# A minibinder for a Sigma-70-like protein

The target was the Sigma-70-like protein of *Chitinophaga polysaccharea*.

Target sequence: MEHSDLYNEAKLLLQIAAGEEASFSILVDRYWPRVYGHALAYAKSQHTAEEVTQDVFMDLWHNREKLPAIDRWVDMAKARQLKYGN

Starting binder: DEELEELAEELIELILLFMLFQKLVEKLVKEKAKGGEKKVKEIEKKMEELIDEMEEKIVEVMDKLEEIEES

The two are predicted to dock like this:
Amino acid sequence: MEHSDLYNEAKLLLQIAAGEEASFSILVDRYWPRVYGHALAYAKSQHTAEEVTQDVFMDLWHNREKLPAIDRWVDMAKARQLKYGN
Amino acid sequence: DEELEELAEELIELILLFMLFQKLVEKLVKEKAKGGEKKVKEIEKKMEELIDEMEEKIVEVMDKLEEIEES
Repeated sequence: MEHSDLYNEAKLLLQIAAGEEASFSILVDRYWPRVYGHALAYAKSQHTAEEVTQDVFMDLWHNREKLPAIDRWVDMAKARQLKYGN
Repeated sequence: DEELEELAEELIELILLFMLFQKLVEKLVKEKAKGGEKKVKEIEKKMEELIDEMEEKIVEVMDKLEEIEES
């Protein structure tokens, strides 16, 4: 029982990739405040921040089949960093 | 397996930050079209802060991946 929470994040990625909406809802509940906080700092409006945050999670859902390719996401983030950070 | 769970948490956050950055780029383009130069500069400052946060996460993810690959 204690270790079920420790496996949840890795399992959530696989379950979401398989199309499990319940697993997606769990991810949204867990990470919504963090994404929303960043969006609010940008948007300065609760309405816009909610729209941006919802768009982020909807994009994740629409691209869910790519979630198990973790190193691909790391490579994409590194490419963006090289482009903008030097 | 605890290392794998920590890696998964960091990757989820990195993925979400990356996707949020993409949405901010889209908004930046729209604000430039409106001619809102002050808003554009505010958005650019927030994007730089987000890039710094992403850089920290990338380093953490890369360090954890190297530890797992050596195991």

All structures and effects described here were predicted by models, and none was tested experimentally.

## The first helix and its nonpolar contacts

The Leu11Tyr, Ile12Met and Glu55Leu mutant was predicted to bind the target less avidly than the starting binder, which remained the working design. Leu11 had rested on the target's Ile70, and Ile12 among its Glu9, Leu13, Leu27 and Tyr31, while Glu55 had no steady partner. The swaps may have spoiled a largely nonpolar fit, but the variant could not be placed reliably on the target.

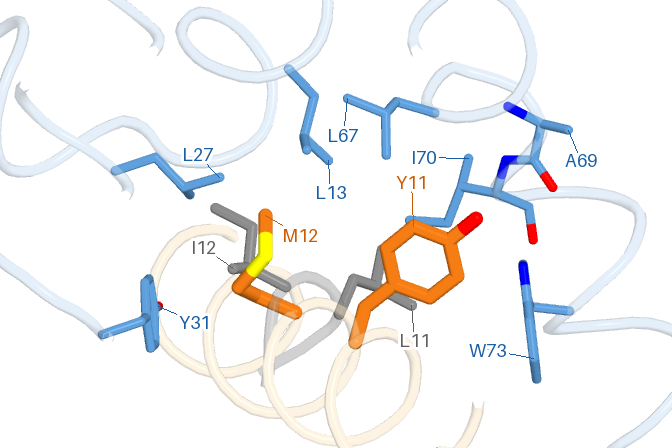
Leu11Tyr and Ile12Met near target Leu13, Tyr31 and Ile70, with old side chains gray, new ones orange and target residues blue. In every panel, a dashed line is a polar contact in that particular model; some don't hold up in repeat predictions, and the text doesn't count them.

Introducing Glu5Met and Leu16Met into the binder lowered its predicted affinity. Glu5 had hydrogen-bonded to the backbone of target Tyr7, and Leu16 had lain against target Tyr31, Val35 and Phe57. Methionine is a poor hydrogen-bond acceptor and is more flexible than leucine, so either swap could have been costly. No dependable structure emerged to distinguish them.

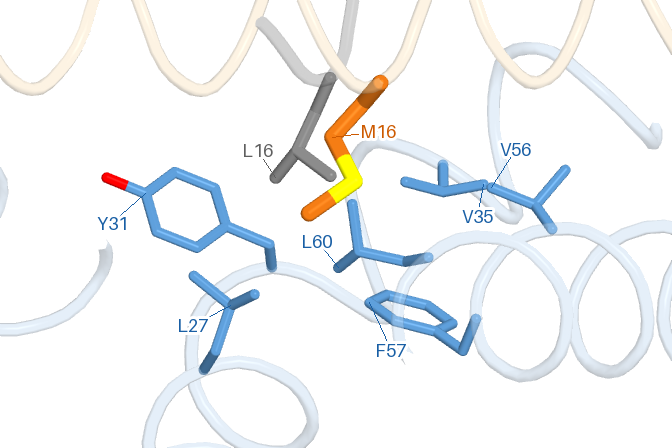
Leu16Met beside target Tyr31, Val35 and Phe57.

When Glu5Phe, Leu20Tyr and Leu24Phe were introduced, the modelled complex was weaker. Leu20 had fitted against target His38, Ala39 and Val56, and Leu24 against target Tyr42. The rings may have been too bulky, and Phe5 could not reproduce the glutamate's hydrogen bond, but the new arrangement was uncertain.

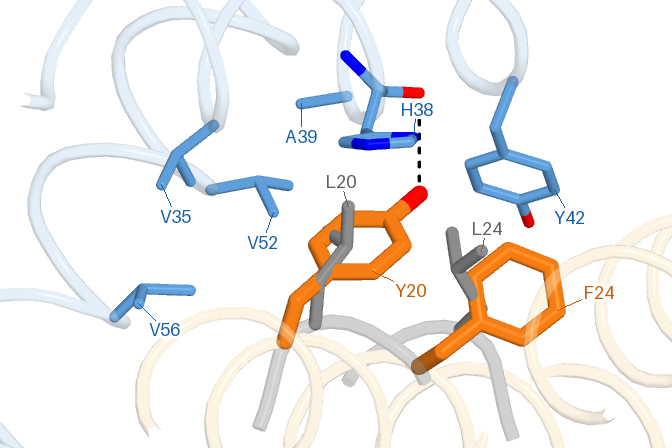
Leu20Tyr and Leu24Phe with target His38, Ala39, Tyr42 and Val56.

The combined Ala8His, Glu13Met, Met19Arg and Ile51Val change seemed to do little to predicted binding and was not kept. Ala8 had touched target Glu9 and Ala10, Glu13 had formed a salt bridge with target Arg34, and Met19 had met target Asp59 and Leu60. Ile51 had no lasting contact. Without a trustworthy placement, it was unclear why giving up the salt bridge brought no net cost.

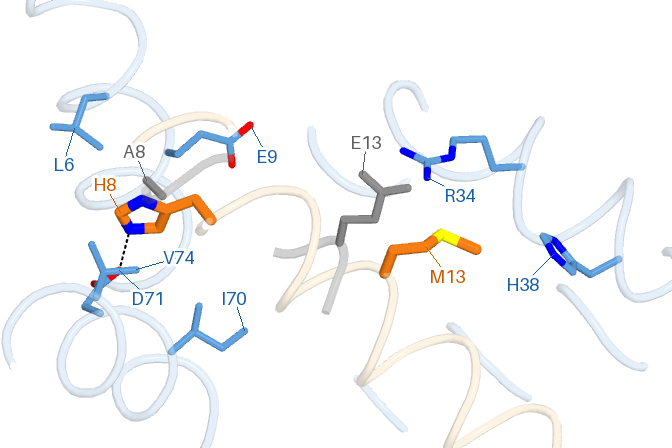
Ala8His and Glu13Met near target Glu9, Arg34 and Val74.

Under the Phe18Tyr and Met19Arg variant, the computed interaction was essentially unaffected, and the working design stayed as it was. Phe18 had only grazed target Met76. Arg19 might in principle have paired with target Asp59, but the model was too uncertain to show this.

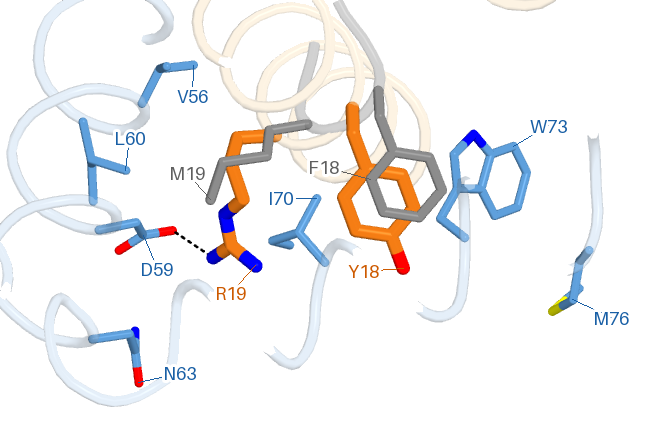
Met19Arg and Phe18Tyr with target Asp59, Leu60 and Met76.

The Leu16Tyr and Met19Val mutant was expected to bind less avidly than the working design. Tyrosine added bulk and a hydroxyl where leucine had met target Tyr31, Val35 and Phe57, while valine offered less reach toward target Leu60. Either mismatch was plausible, although no clear binding geometry was obtained.

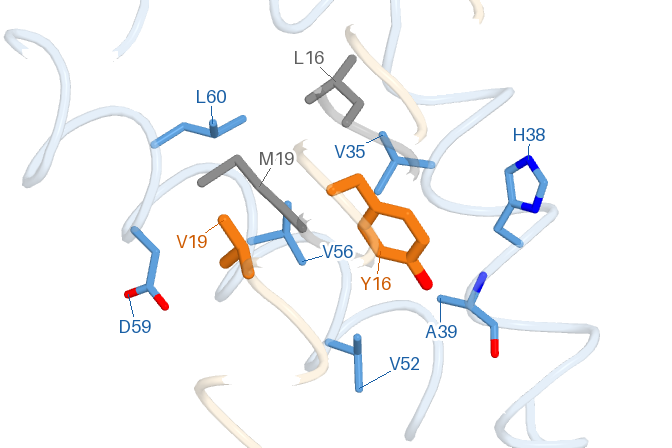
Leu16Tyr and Met19Val among target Val35, Val56, Asp59 and Leu60.

## The second helix opposite target Tyr42

Introducing Lys46Trp into the binder greatly raised its predicted affinity, and this variant became the working design. Lysine had lain against target Ala41 and Tyr42, whereas tryptophan settled against Ala39, Tyr42 and Ala43. The small alanines probably left room for a broad, rigid ring to bury nonpolar surface beside the tyrosine.

The whole binder also shifted. Its Leu4 reached target Lys78, its Leu11 reached target Trp73, and its Ile15 moved from target Trp73 to Ile70. Binder Ala8 and Leu20 lost touch with target Ala10 and His38, respectively. The gain belonged to a single swap, but may have come partly from this repositioning.

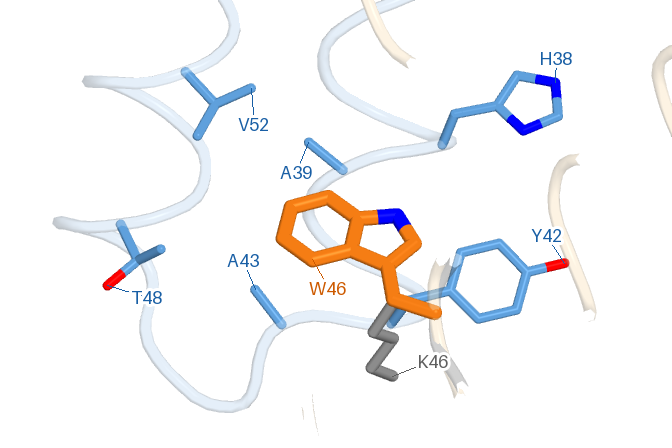
Lys46Trp near target Ala39, Tyr42 and Ala43, with the old binder laid onto the new pose.

## Toward the binder's two ends

When Leu4Ala and Ile15Val were introduced, the modelled complex was about as tight as before, and neither swap was retained. Ala4 lost the contact with target Lys78, while Val15 still reached target Ile70. Binder Leu7 picked up target Val74, and binder Glu69 lost a salt bridge to target Arg80. The trimmed atoms apparently contributed little, or their loss was offset.

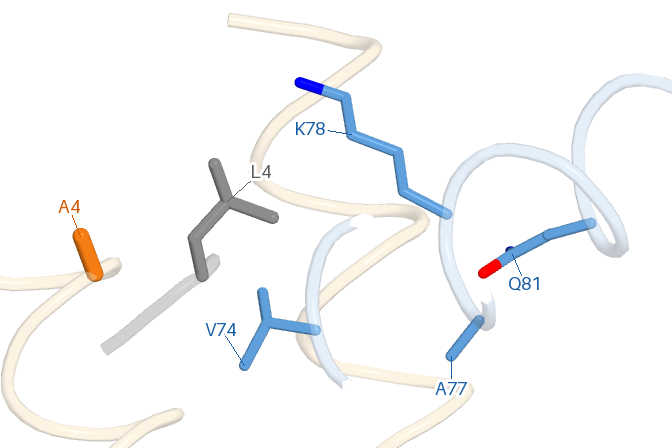
Leu4Ala beside target Val74 and Lys78.

The Glu9Trp and Glu69Phe change seemed to hurt predicted binding. Binder Glu9 had sat close to the like-charged target Glu9. Tryptophan instead lay against that residue and target Arg30 and Tyr31, with its backbone hydrogen-bonded to the tyrosine. Phe69 exchanged the salt bridge to target Arg80 for packing against Arg80, Gln81 and Tyr84. Among other changes, binder Glu53 lost its hydrogen bond to target His38. The added aromatic surface perhaps failed to repay the lost polar pairings.

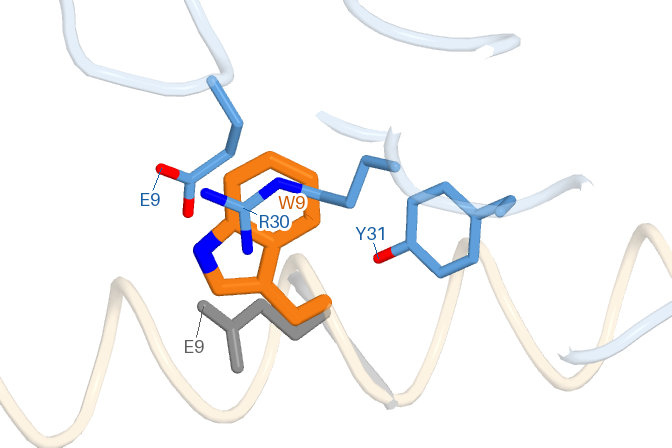
Glu9Trp with target Glu9, Arg30 and Tyr31.

## Around target Asp55 and Asp59

Under the Leu11Ile and Lys23Arg variant, interaction with the target was predicted to be favoured, and both swaps were carried forward. Ile11 kept leucine's partners, target Ile70 and Trp73. Lys23 had formed a salt bridge only to target Asp59, whereas Arg23 bridged both Asp55 and Asp59, as its broad guanidinium group allows. This was a likely source of the gain, though not an isolated one, since binder Trp46 also acquired a hydrogen bond to target His38.

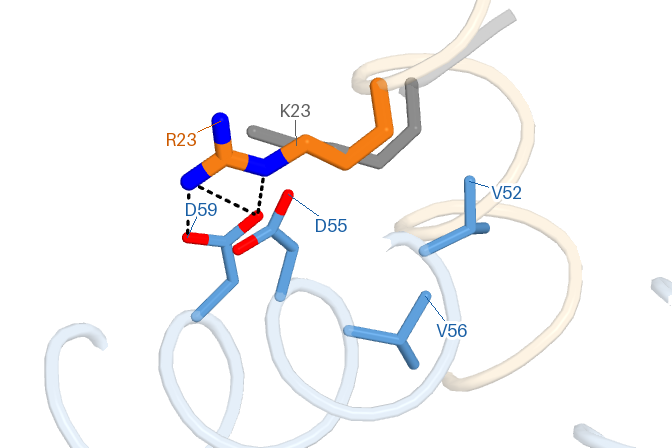
Lys23Arg facing target Asp55 and Asp59.

The Ile15Met, Met19Leu and Glu69Ala mutant was predicted to bind more avidly than the working design, which it replaced. The longer Met15 reached target Leu67 and Pro68, where isoleucine had touched Ile70. Leu19 sat against target Val56 and Leu60, a more nonpolar pair than methionine's Asp59 and Leu60. Position 69 moved from target Arg80 to Ala77 and Lys78. A better hydrophobic fit was plausible, but the contributions could not be separated.

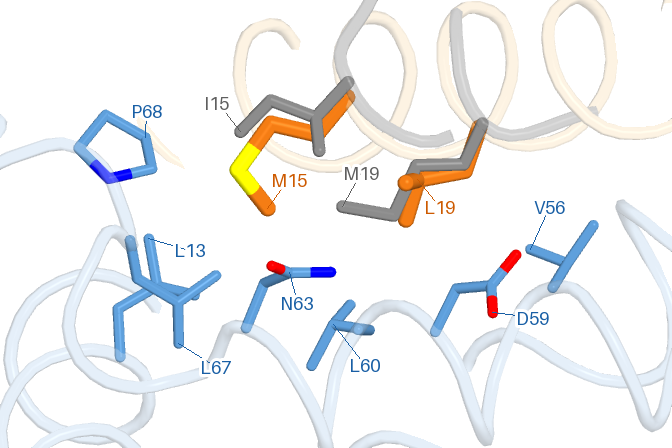
Ile15Met and Met19Leu near target Val56, Leu60, Leu67 and Pro68.

## The edges and middle of the interface

Introducing Ser71Gln left predicted affinity about the same, and the swap was set aside. Neither residue held a steady target contact from the binder's last position.

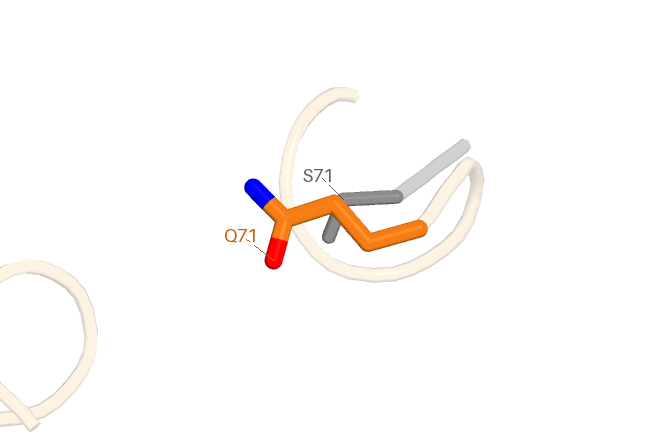
Ser71Gln, with no target residue close enough to be drawn.

When Glu5His, Leu19Val and Glu49Ile were introduced, the modelled complex was far weaker. Glu5 had only brushed target Asn8, while Leu19 had engaged target Val56 and Leu60, and Glu49 had leaned on target Tyr42. Valine at position 19 again accompanied a loss and may have been too short, but the variant had no reliable structure against which to check this.

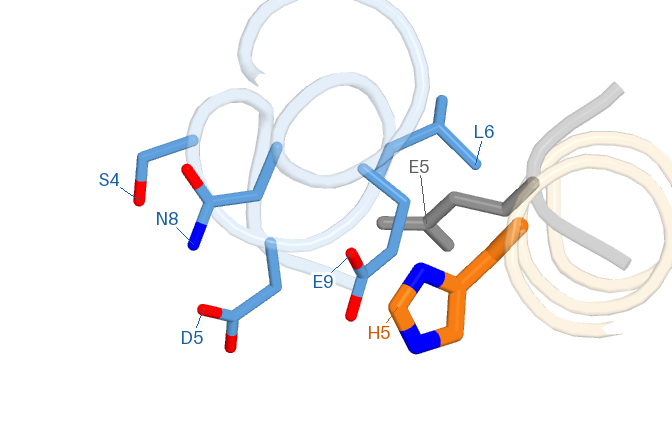
Glu5His near target Asp5, Leu6, Asn8 and Glu9.

The Glu5Lys and Arg23Trp change seemed to hurt predicted binding severely. Lys5 lay against target Asp5 and Leu6 instead of skimming Asn8. Trp23 touched target Val52 but could not replace the salt bridges to Asp55 and Asp59, and binder Trp46 lost its hydrogen bond to target His38. Leaving the aspartates unpaired was a likely cost, although Lys5 may have contributed.

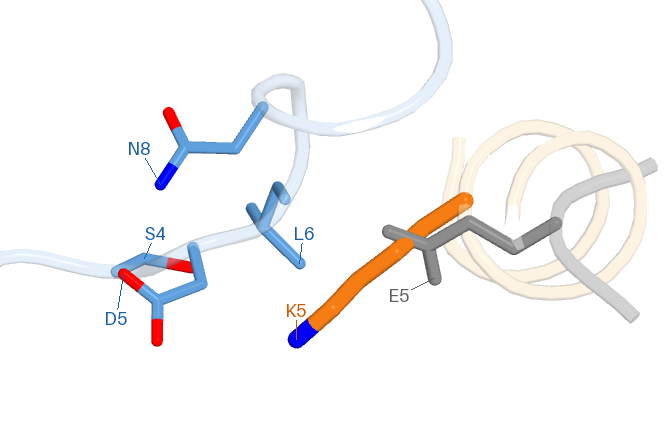
Glu5Lys beside target Asp5, Leu6 and Asn8.

Under the Leu4Glu, Ala8Ile, Lys27Arg and Leu50Val variant, the computed interaction was favoured, and all four swaps entered the working design. Where Leu4 had scarcely reached target Val74, Glu4 rested on it and formed a salt bridge with target Lys78. Ile8 kept alanine's contacts with target Glu9 and Ala10 and added Val74. Arg27 stayed against target Val52 and gained a salt bridge to Glu51. Position 50 remained at the fringe of target His38. The new charge pairs and fuller packing may have acted together.

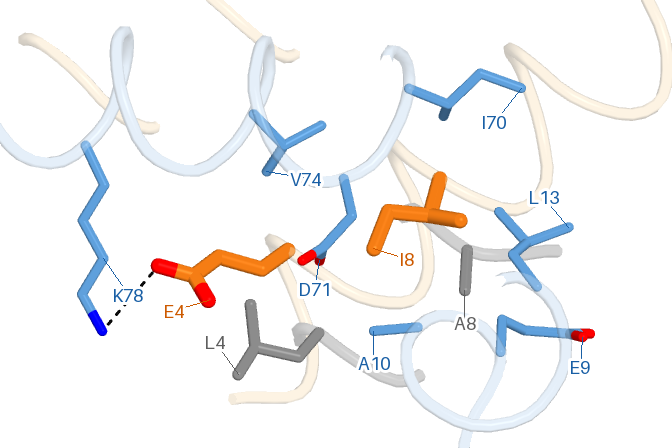
Ala8Ile and Leu4Glu with target Glu9, Ala10, Val74 and Lys78.

The Glu5Gly and Leu20Phe mutant was expected to bind far less avidly than the working design. Glu5 had by then been hydrogen-bonded to the backbone of target Glu9, which glycine hardly touched. Phe20 added target Ala39 and Val52 to leucine's His38 and Val56, yet binder Trp46 lost its bond to target His38, and binder Arg27 its bridge to target Glu51. The ring may have crowded the tryptophan's site, and glycine may have loosened the helix.

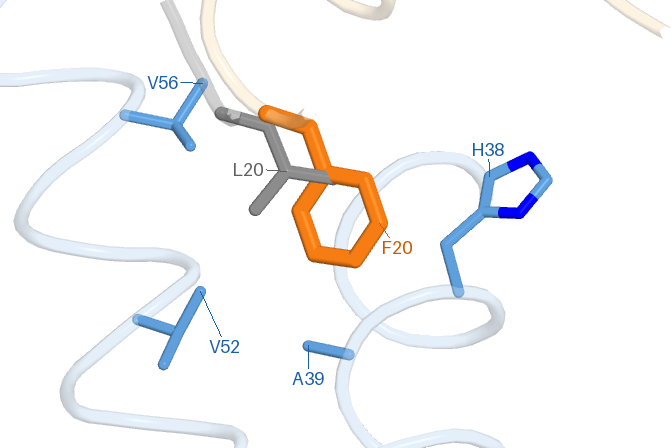
Leu20Phe among target His38, Ala39, Val52 and Val56.

## The interface as a whole

The best design combined Leu4Glu, Ala8Ile, Leu11Ile, Ile15Met, Met19Leu, Lys23Arg, Lys27Arg, Lys46Trp, Leu50Val and Glu69Ala. It had a confidently modelled interface and was predicted to bind far better than the starting binder.

Final binder: DEEEEELIEEIIELMLLFLLFQRLVERLVKEKAKGGEKKVKEIEKWMEEVIDEMEEKIVEVMDKLEEIAES

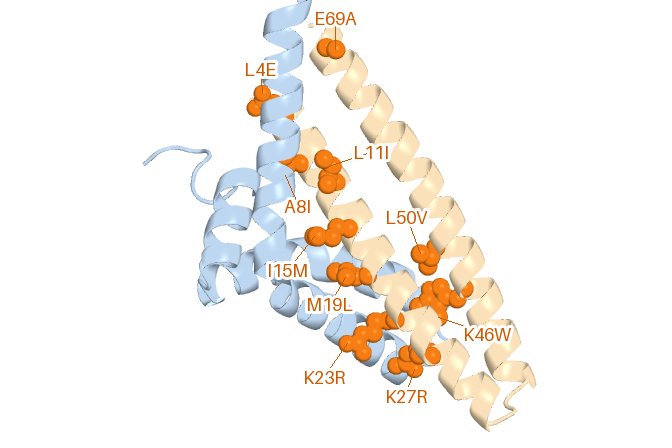
The final complex, with the target pale blue, the binder pale orange and side chains that differ from the start as orange spheres.

The predictions most clearly favoured tryptophan at binder position 46, against target His38, Ala39, Tyr42, Ala43 and Val52. The other preferences rested on grouped swaps. Along the first helix, they pointed to aliphatic side chains: isoleucine at 8, 11 and 12, methionine at 15, and leucine at 16, 19 and 20. Around this strip they favoured complementary charges, with binder Arg23 facing target Asp55 and Asp59, Arg27 facing target Glu51, and Glu4 facing target Lys78.

The predictions argued against aromatic replacements at binder positions 9, 11, 16, 20, 23, 24 and 69, and against valine at 19. They also favoured keeping binder Glu5, since every variant that replaced it fared worse, although none changed it alone.